Side-chain swaps in a minibinder against a Spirochaetota protein

The starting design was a helical minibinder of 64 residues, modelled against the glycosyltransferase 2-like domain-containing protein of a Spirochaetota bacterium. Nothing was measured: all structures and effects on binding were computed.

Target sequence: MKPHGDTTVTVEGIVVRSKPRYSSNPEGIKNNWEQILKGASGLDRWILWADTDESFALTPEALEKVESFAASLKEHRCIALIFTVSNPIMPFYISKIKAVIGIPFFSSESGEEIKDFITQISTKN

Starting design: MSEERREMIDVSMEFMFKNPDEMEPNDWGTPEQQKEGREWLKIAKESKTLEEAKEKIKKLVEEQ

This is the structural model for those sequences.
Amino acid sequence: MKPHGDTTVTVEGIVVRSKPRYSSNPEGIKNNWEQILKGASGLDRWILWADTDESFALTPEALEKVESFAASLKEHRCIALIFTVSNPIMPFYISKIKAVIGIPFFSSESGEEIKDFITQISTKN
Amino acid sequence: MSEERREMIDVSMEFMFKNPDEMEPNDWGTPEQQKEGREWLKIAKESKTLEEAKEKIKKLVEEQ
Repeated sequence: MKPHGDTTVTVEGIVVRSKPRYSSNPEGIKNNWEQILKGASGLDRWILWADTDESFALTPEALEKVESFAASLKEHRCIALIFTVSNPIMPFYISKIKAVIGIPFFSSESGEEIKDFITQISTKN
Repeated sequence: MSEERREMIDVSMEFMFKNPDEMEPNDWGTPEQQKEGREWLKIAKESKTLEEAKEKIKKLVEEQ
């Protein structure tokens, strides 16, 4: 079984930025999560930026995986979750994800607003 | 419209059509994002079949 989707994970400072494309199945979500944790492994505290594009969507099974991983973010020393809002479906996924996290959340269509939030959360800790 | 975007619509609309009560667009984003989410959810709720819902959304997106 091959993961569906194309993901790039980069780390700058305490920001782990994941750029998933295309619809993701559960295997693609698991692979993305493993790359995120690898990127965060050397950080005492970090911010996760899920920088999605307009083609991104989740099957119900993939959303369950995302919810499970999101629920564990605080335990992995993540201090905030950020989503780029890239299409009209993102509201539906975000409502489910937001319900299970115990850390600050932000979402925006604007890279500038996201970068401003990153600055705020970084300096307040 | 790209094949990737058509697939996104198919996956998303299947989710909404089968699980309309699990969504709450009022909880995030800008008022514009909330409005768009409500429009898609309304189409999912009002359509008689999943294929009807998918086609309505594809037409809506192509008109933009």

The binder's first helix laid M8, V11, S12, F15 and M16 across a largely nonpolar target surface that included A57, L58, L63, I89 and Y93. Nearer its start, E4 and E7 met target Y22 and S23, and binder R5 formed a salt bridge with target E54. The following loop placed M23 and W28 on the target helix carrying P91 and F92, while E36 and W40 of the binder's second helix rested against target P88. Each trial modified the reference, meaning the best design up to that point.

1. Once M to L at position 23 was in the sequence, predicted affinity was higher. This loop residue lay against target F92 before and after, and the branched, less flexible leucine may have suited the ring better. Binder F15 gained contact with target I89 and K96, and binder N26 hydrogen-bonded to the backbone of target P91, although the salt bridge from binder E22 to target K96 disappeared. The swap entered the reference.

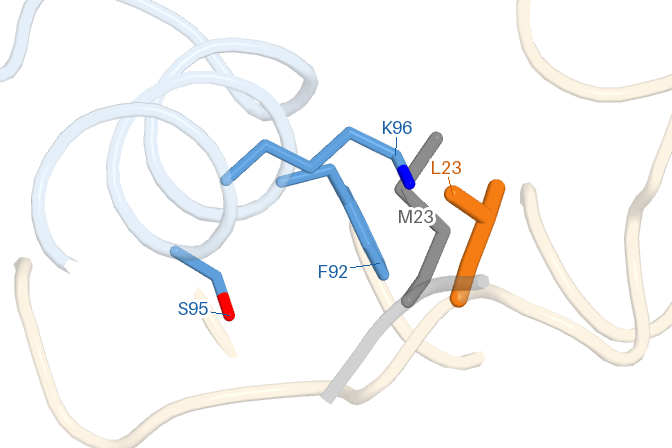
M to L at position 23, with the old side chain in gray, the new one in orange, and target F92, S95 and K96 in blue. Each close-up shows one of several predicted models, with close polar atoms joined by dashes; a bond that most other predictions lack is treated as absent in the text.

2. The swap of E to K at position 7 left the modelled interaction essentially alone. The glutamate, on the first helix, had touched target S23, whereas the lysine found no lasting partner. That side-chain contact apparently contributed little, and the reference kept E7.

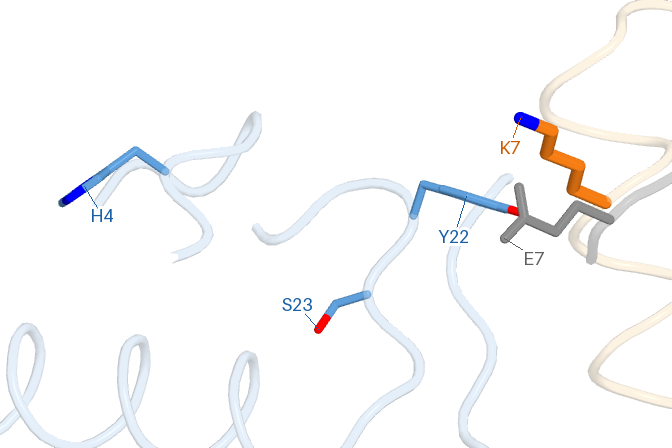
E to K at position 7, beside target H4, Y22 and S23.

3. As a result of S to Q at position 12, much predicted affinity was lost. The serine had sat against target I89, but the variant could not be placed on the target reliably, so its contacts were uncertain. This first-helix site may have lacked room for a longer polar side chain. The serine stayed.

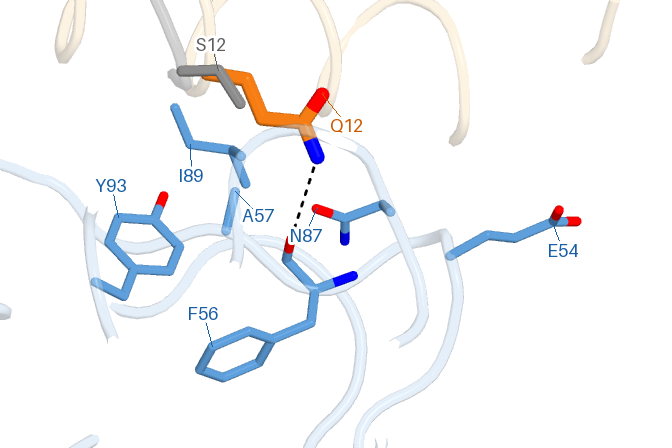
S to Q at position 12, with target residues including N87, I89 and Y93.

4. The swap of V to T at position 11 was a predicted winner for binding. Threonine, similar in shape to valine, preserved the first helix's contacts with target S23, A57, L58 and T59 and added a hydrogen bond to S23. The backbone of binder E7 also bonded to that serine, while binder F15 left target P60. A hydroxyl probably suited this partly polar site, and T11 was carried forward.

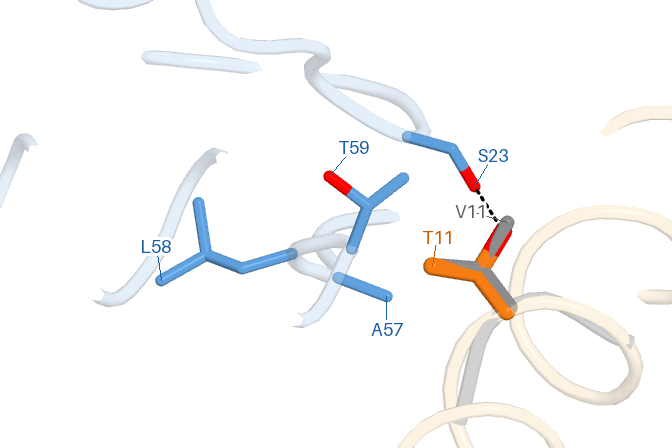
V to T at position 11, among target S23, A57, L58 and T59.

5. Against the reference, W to R at position 40 was predicted to give a far poorer binder. The tryptophan, on the second helix, had covered target P88; the arginine met target I89 instead. Binder R5 lost its salt bridge to target E54, and binder Q33 its bond to the backbone of target V85. New contacts elsewhere, with target F92, S95 and K96, did not compensate. Aromatic rings stack well on proline, a likely advantage of W40, which was retained.

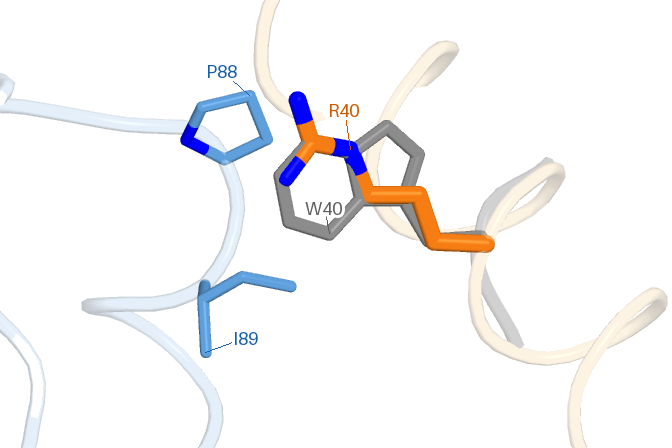
W to R at position 40, next to target P88 and I89.

6. With E to K at position 4 and M to L at position 16 in the first helix, computed affinity was lower. Both positions kept their target partners, Y22 for the former and I89 and F92 for the latter. However, binder R5, F15 and Q33 lost their respective contacts with target E54, I89 and V85. The trial could not separate the swaps, and the pair was set aside.

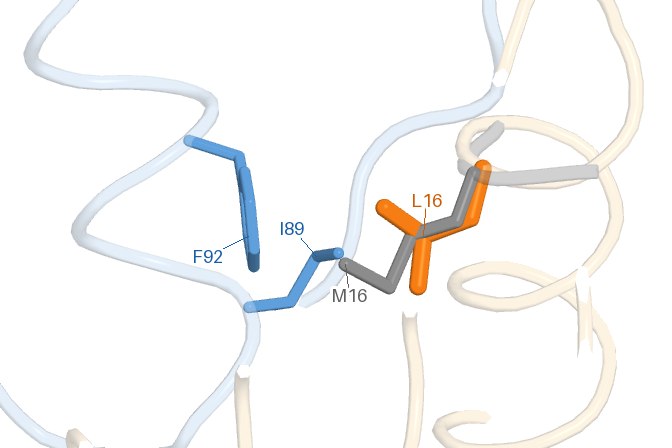
M to L at position 16, with target I89 and F92.

7. The combination of E to K at position 4 and W to S at position 28 greatly strengthened the predicted interaction. Position 4 stayed against target Y22. The loop tryptophan had spanned target P91, I94, F105 and S107, whereas the serine touched only S107 and hydrogen-bonded to it. Binder P25 now settled on target P91 and F92, and the backbone of binder E24 bonded to target S95, although binder R5 lost its bridge to target E54 and binder N26 its packing against target P91. Removing a bulky ring may have let the loop seat better, but neither swap was tried alone. Both joined the reference.

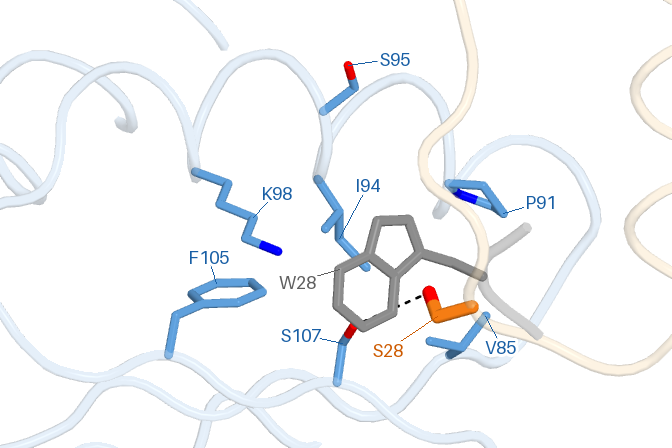
W to S at position 28, with target residues including P91, I94, F105 and S107.

8. As a result of K to R at position 4 and P to T at position 25, predicted affinity was lost. The arginine still met target Y22, but the threonine kept target F92 without P91. Binder N26 lost its backbone bond to target P91 and its contact with S95, and binder M8 left target A57. Proline's rigidity may have held the loop in place, though the arginine could have shared the blame. Neither swap was kept.

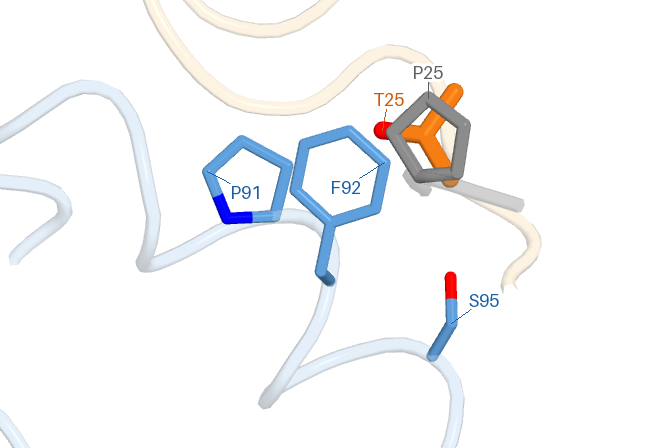
P to T at position 25, near target P91, F92 and S95.

9. The swap of N to D at position 26 was roughly neutral for predicted binding. Aspartate preserved the loop's backbone-to-backbone hydrogen bond with target P91 and its contacts with I94 and S95. It gained a salt bridge to target K98, while both it and binder S28 lost their bonds to target S107. These changes plausibly cancelled, and the reference stood.

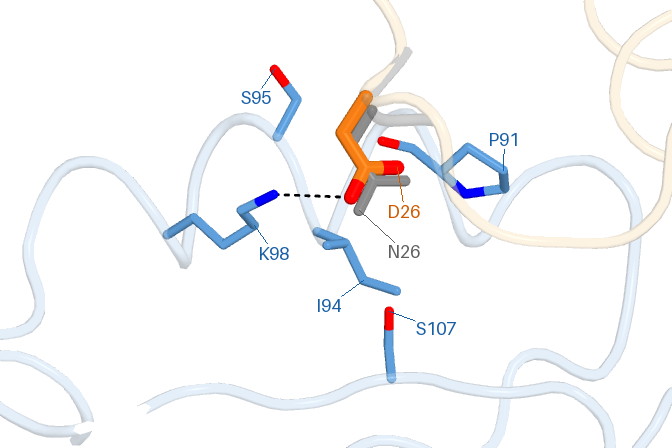
N to D at position 26, with target P91, I94, S95, K98 and S107.

10. Compared with the reference, L to F at position 60 was predicted to leave binding about unchanged. Neither side chain made a persistent contact with the target from this third-helix site, so the ring presumably had nothing to add. It was not adopted.

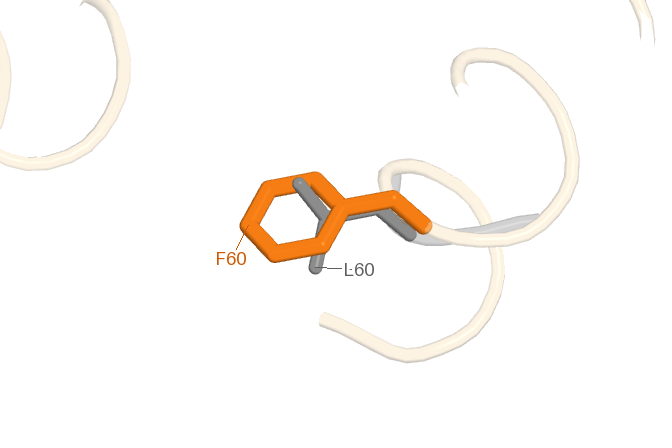
L to F at position 60, with no target residue near enough to be drawn.

11. Once T to W at position 11 and T to Q at position 30 were in place, expected affinity was far lower. The tryptophan reached additionally to target H4 and S24, but the hydrogen bonds to target S23 from position 11 and binder E7 vanished. In the loop, Q30 stayed on target E109 and added a backbone hydrogen bond to it, and elsewhere binder K18 paired with target E61. The large ring may have crowded the first helix's seat, although its effect was not isolated. Both swaps were dropped.

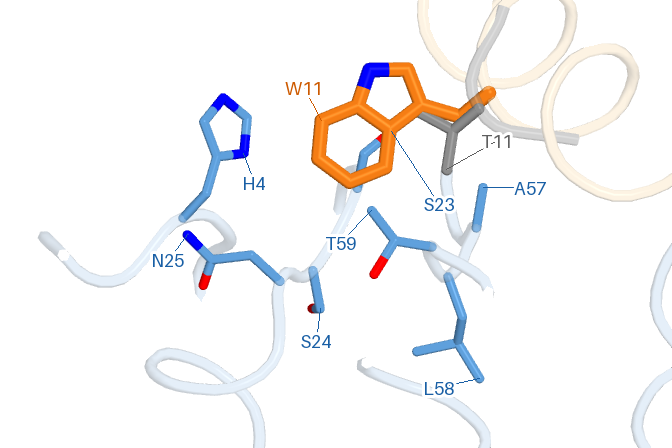
T to W at position 11, with target residues including H4, S23, S24 and T59.

12. Together, P to W at position 25 and Q to N at position 33 sharply weakened the modelled interaction. The tryptophan still touched target P91 and F92. On the second helix, Q33 had only grazed the target, whereas N33 bonded to the backbone of target N87. Binder T30 gained bonds to target E109, but binder N26 lost its backbone bond to target P91, and binder F15 and K18 parted from target K96 and P60. The loop may have been displaced, and the reference was unchanged.

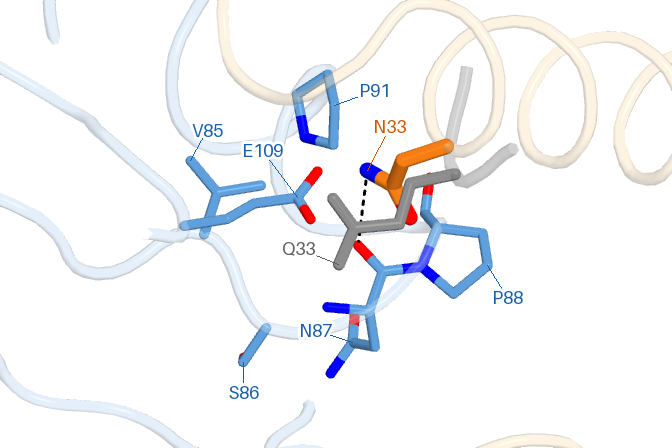
Q to N at position 33, with target residues including V85, N87, P88 and E109.

13. With P to W at position 25 alone, much predicted affinity was again lost, so this swap needed no help from N33 to do harm. Despite continued contact with target P91 and F92, the backbone bond between binder N26 and target P91 broke, and binder F15 and K18 left target I89 and P60. Every replacement of P25 had cost that bond, suggesting that proline shaped the loop. It remained in the reference.

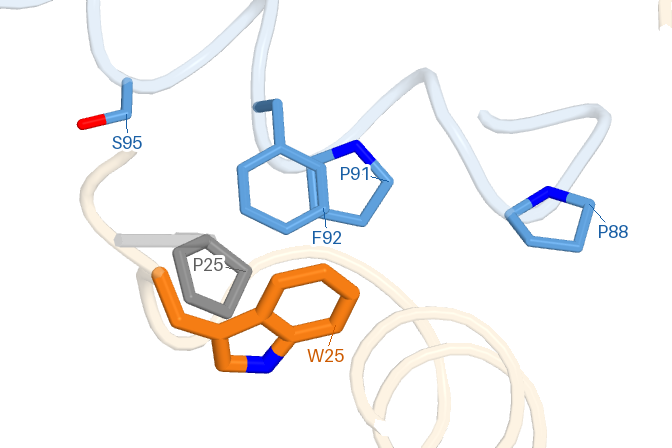
P to W at position 25, beside target P88, P91, F92 and S95.

14. The pairing of F to V at position 15 with N to D at position 26 was about neutral for computed binding. The phenylalanine had reached target L63, I89, Y93 and K96; the smaller valine met only P60 and Y93. Binder D26 again exchanged target S107 for K98, and binder L23 left target F92. Since D26 alone had been neutral, position 15 seemed to tolerate a smaller hydrophobic residue, at least in this pairing. Neither swap was carried forward.

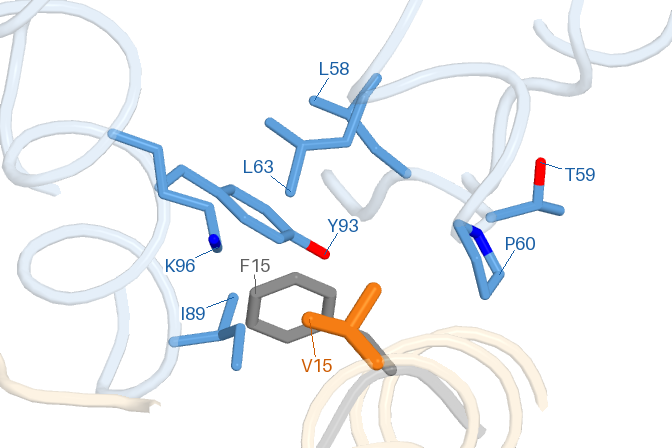
F to V at position 15, with target residues including P60, L63, I89 and Y93.

15. Against the reference, N to L at position 26 was predicted to give a poorer binder. Leucine lay on target P91 and F92, giving up the hydrogen bonds to P91 and S107 and the contacts with I94 and S95. Binder E24 and P25 also lost their hold, despite a new salt bridge from binder D27 to target K98. Unlike asparagine or aspartate, a nonpolar side chain apparently drew the loop out of position. N26 was kept.

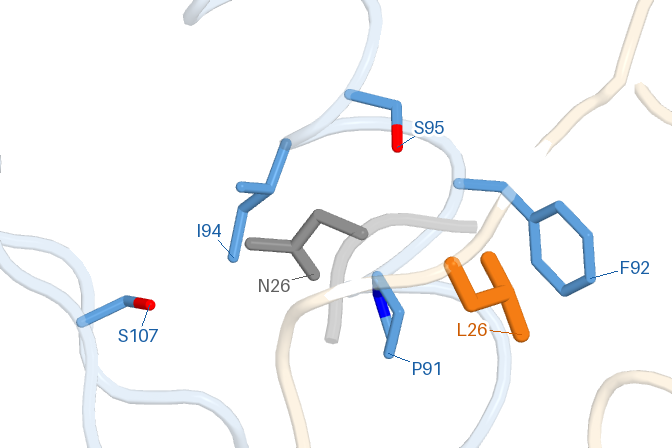
N to L at position 26, with target P91, F92, I94, S95 and S107.

16. Once M to I at position 16 and E to F at position 36 were in the sequence, predicted affinity was much lower. The isoleucine touched target I89 but no longer F92, while the phenylalanine met target P88 as the glutamate had. Binder F15 and S28 lost packing against target I89 and S107, although binder K18 gained a bridge to target E61. Shorter reach at position 16 or added bulk at 36 could have been responsible, and both swaps were discarded.

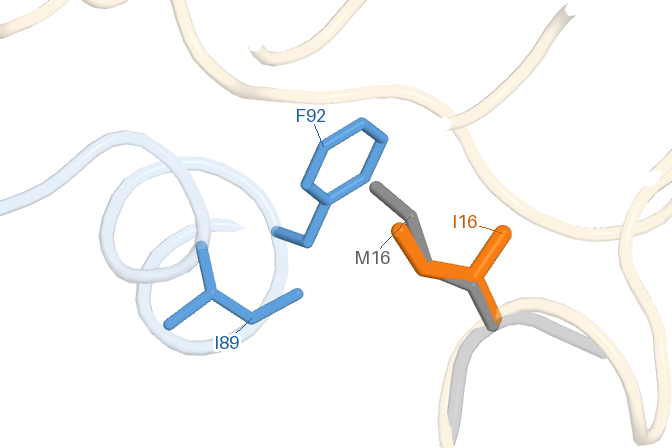
M to I at position 16, next to target I89 and F92.

The best design overall came from trial 7 and was predicted to bind far better than the start, with a confidently modelled interface. It carried E to K at position 4, V to T at position 11, M to L at position 23 and W to S at position 28.

Final design: MSEKRREMIDTSMEFMFKNPDELEPNDSGTPEQQKEGREWLKIAKESKTLEEAKEKIKKLVEEQ

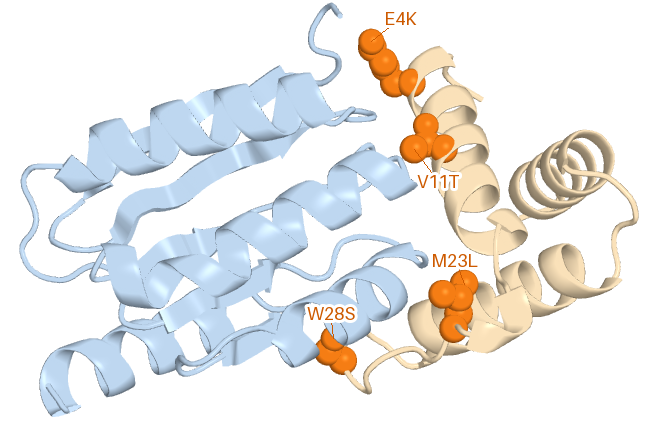
The final complex, with the target in pale blue, the binder in pale orange and the side chains that differ from the start as orange spheres.

On the binder's first helix, the predictions favored a compact, hydrogen-bonding threonine at position 11 facing target S23, and a small residue at 12 beside target I89. Hydrophobic side chains at 8, 15 and 16 completed that face, with some latitude in size at 15. In the loop, they favored leucine at 23 against target F92, proline at 25, and asparagine or aspartate at 26, whose backbone bonded to target P91. Serine at 28, facing target S107, was favored in company with lysine at 4. On the second helix, they favored tryptophan at 40 over target P88. They argued against glutamine at 12, tryptophan at 25, leucine at 26 and arginine at 40, and, from paired swaps only, against tryptophan at 11, phenylalanine at 36 and replacing methionine at 16.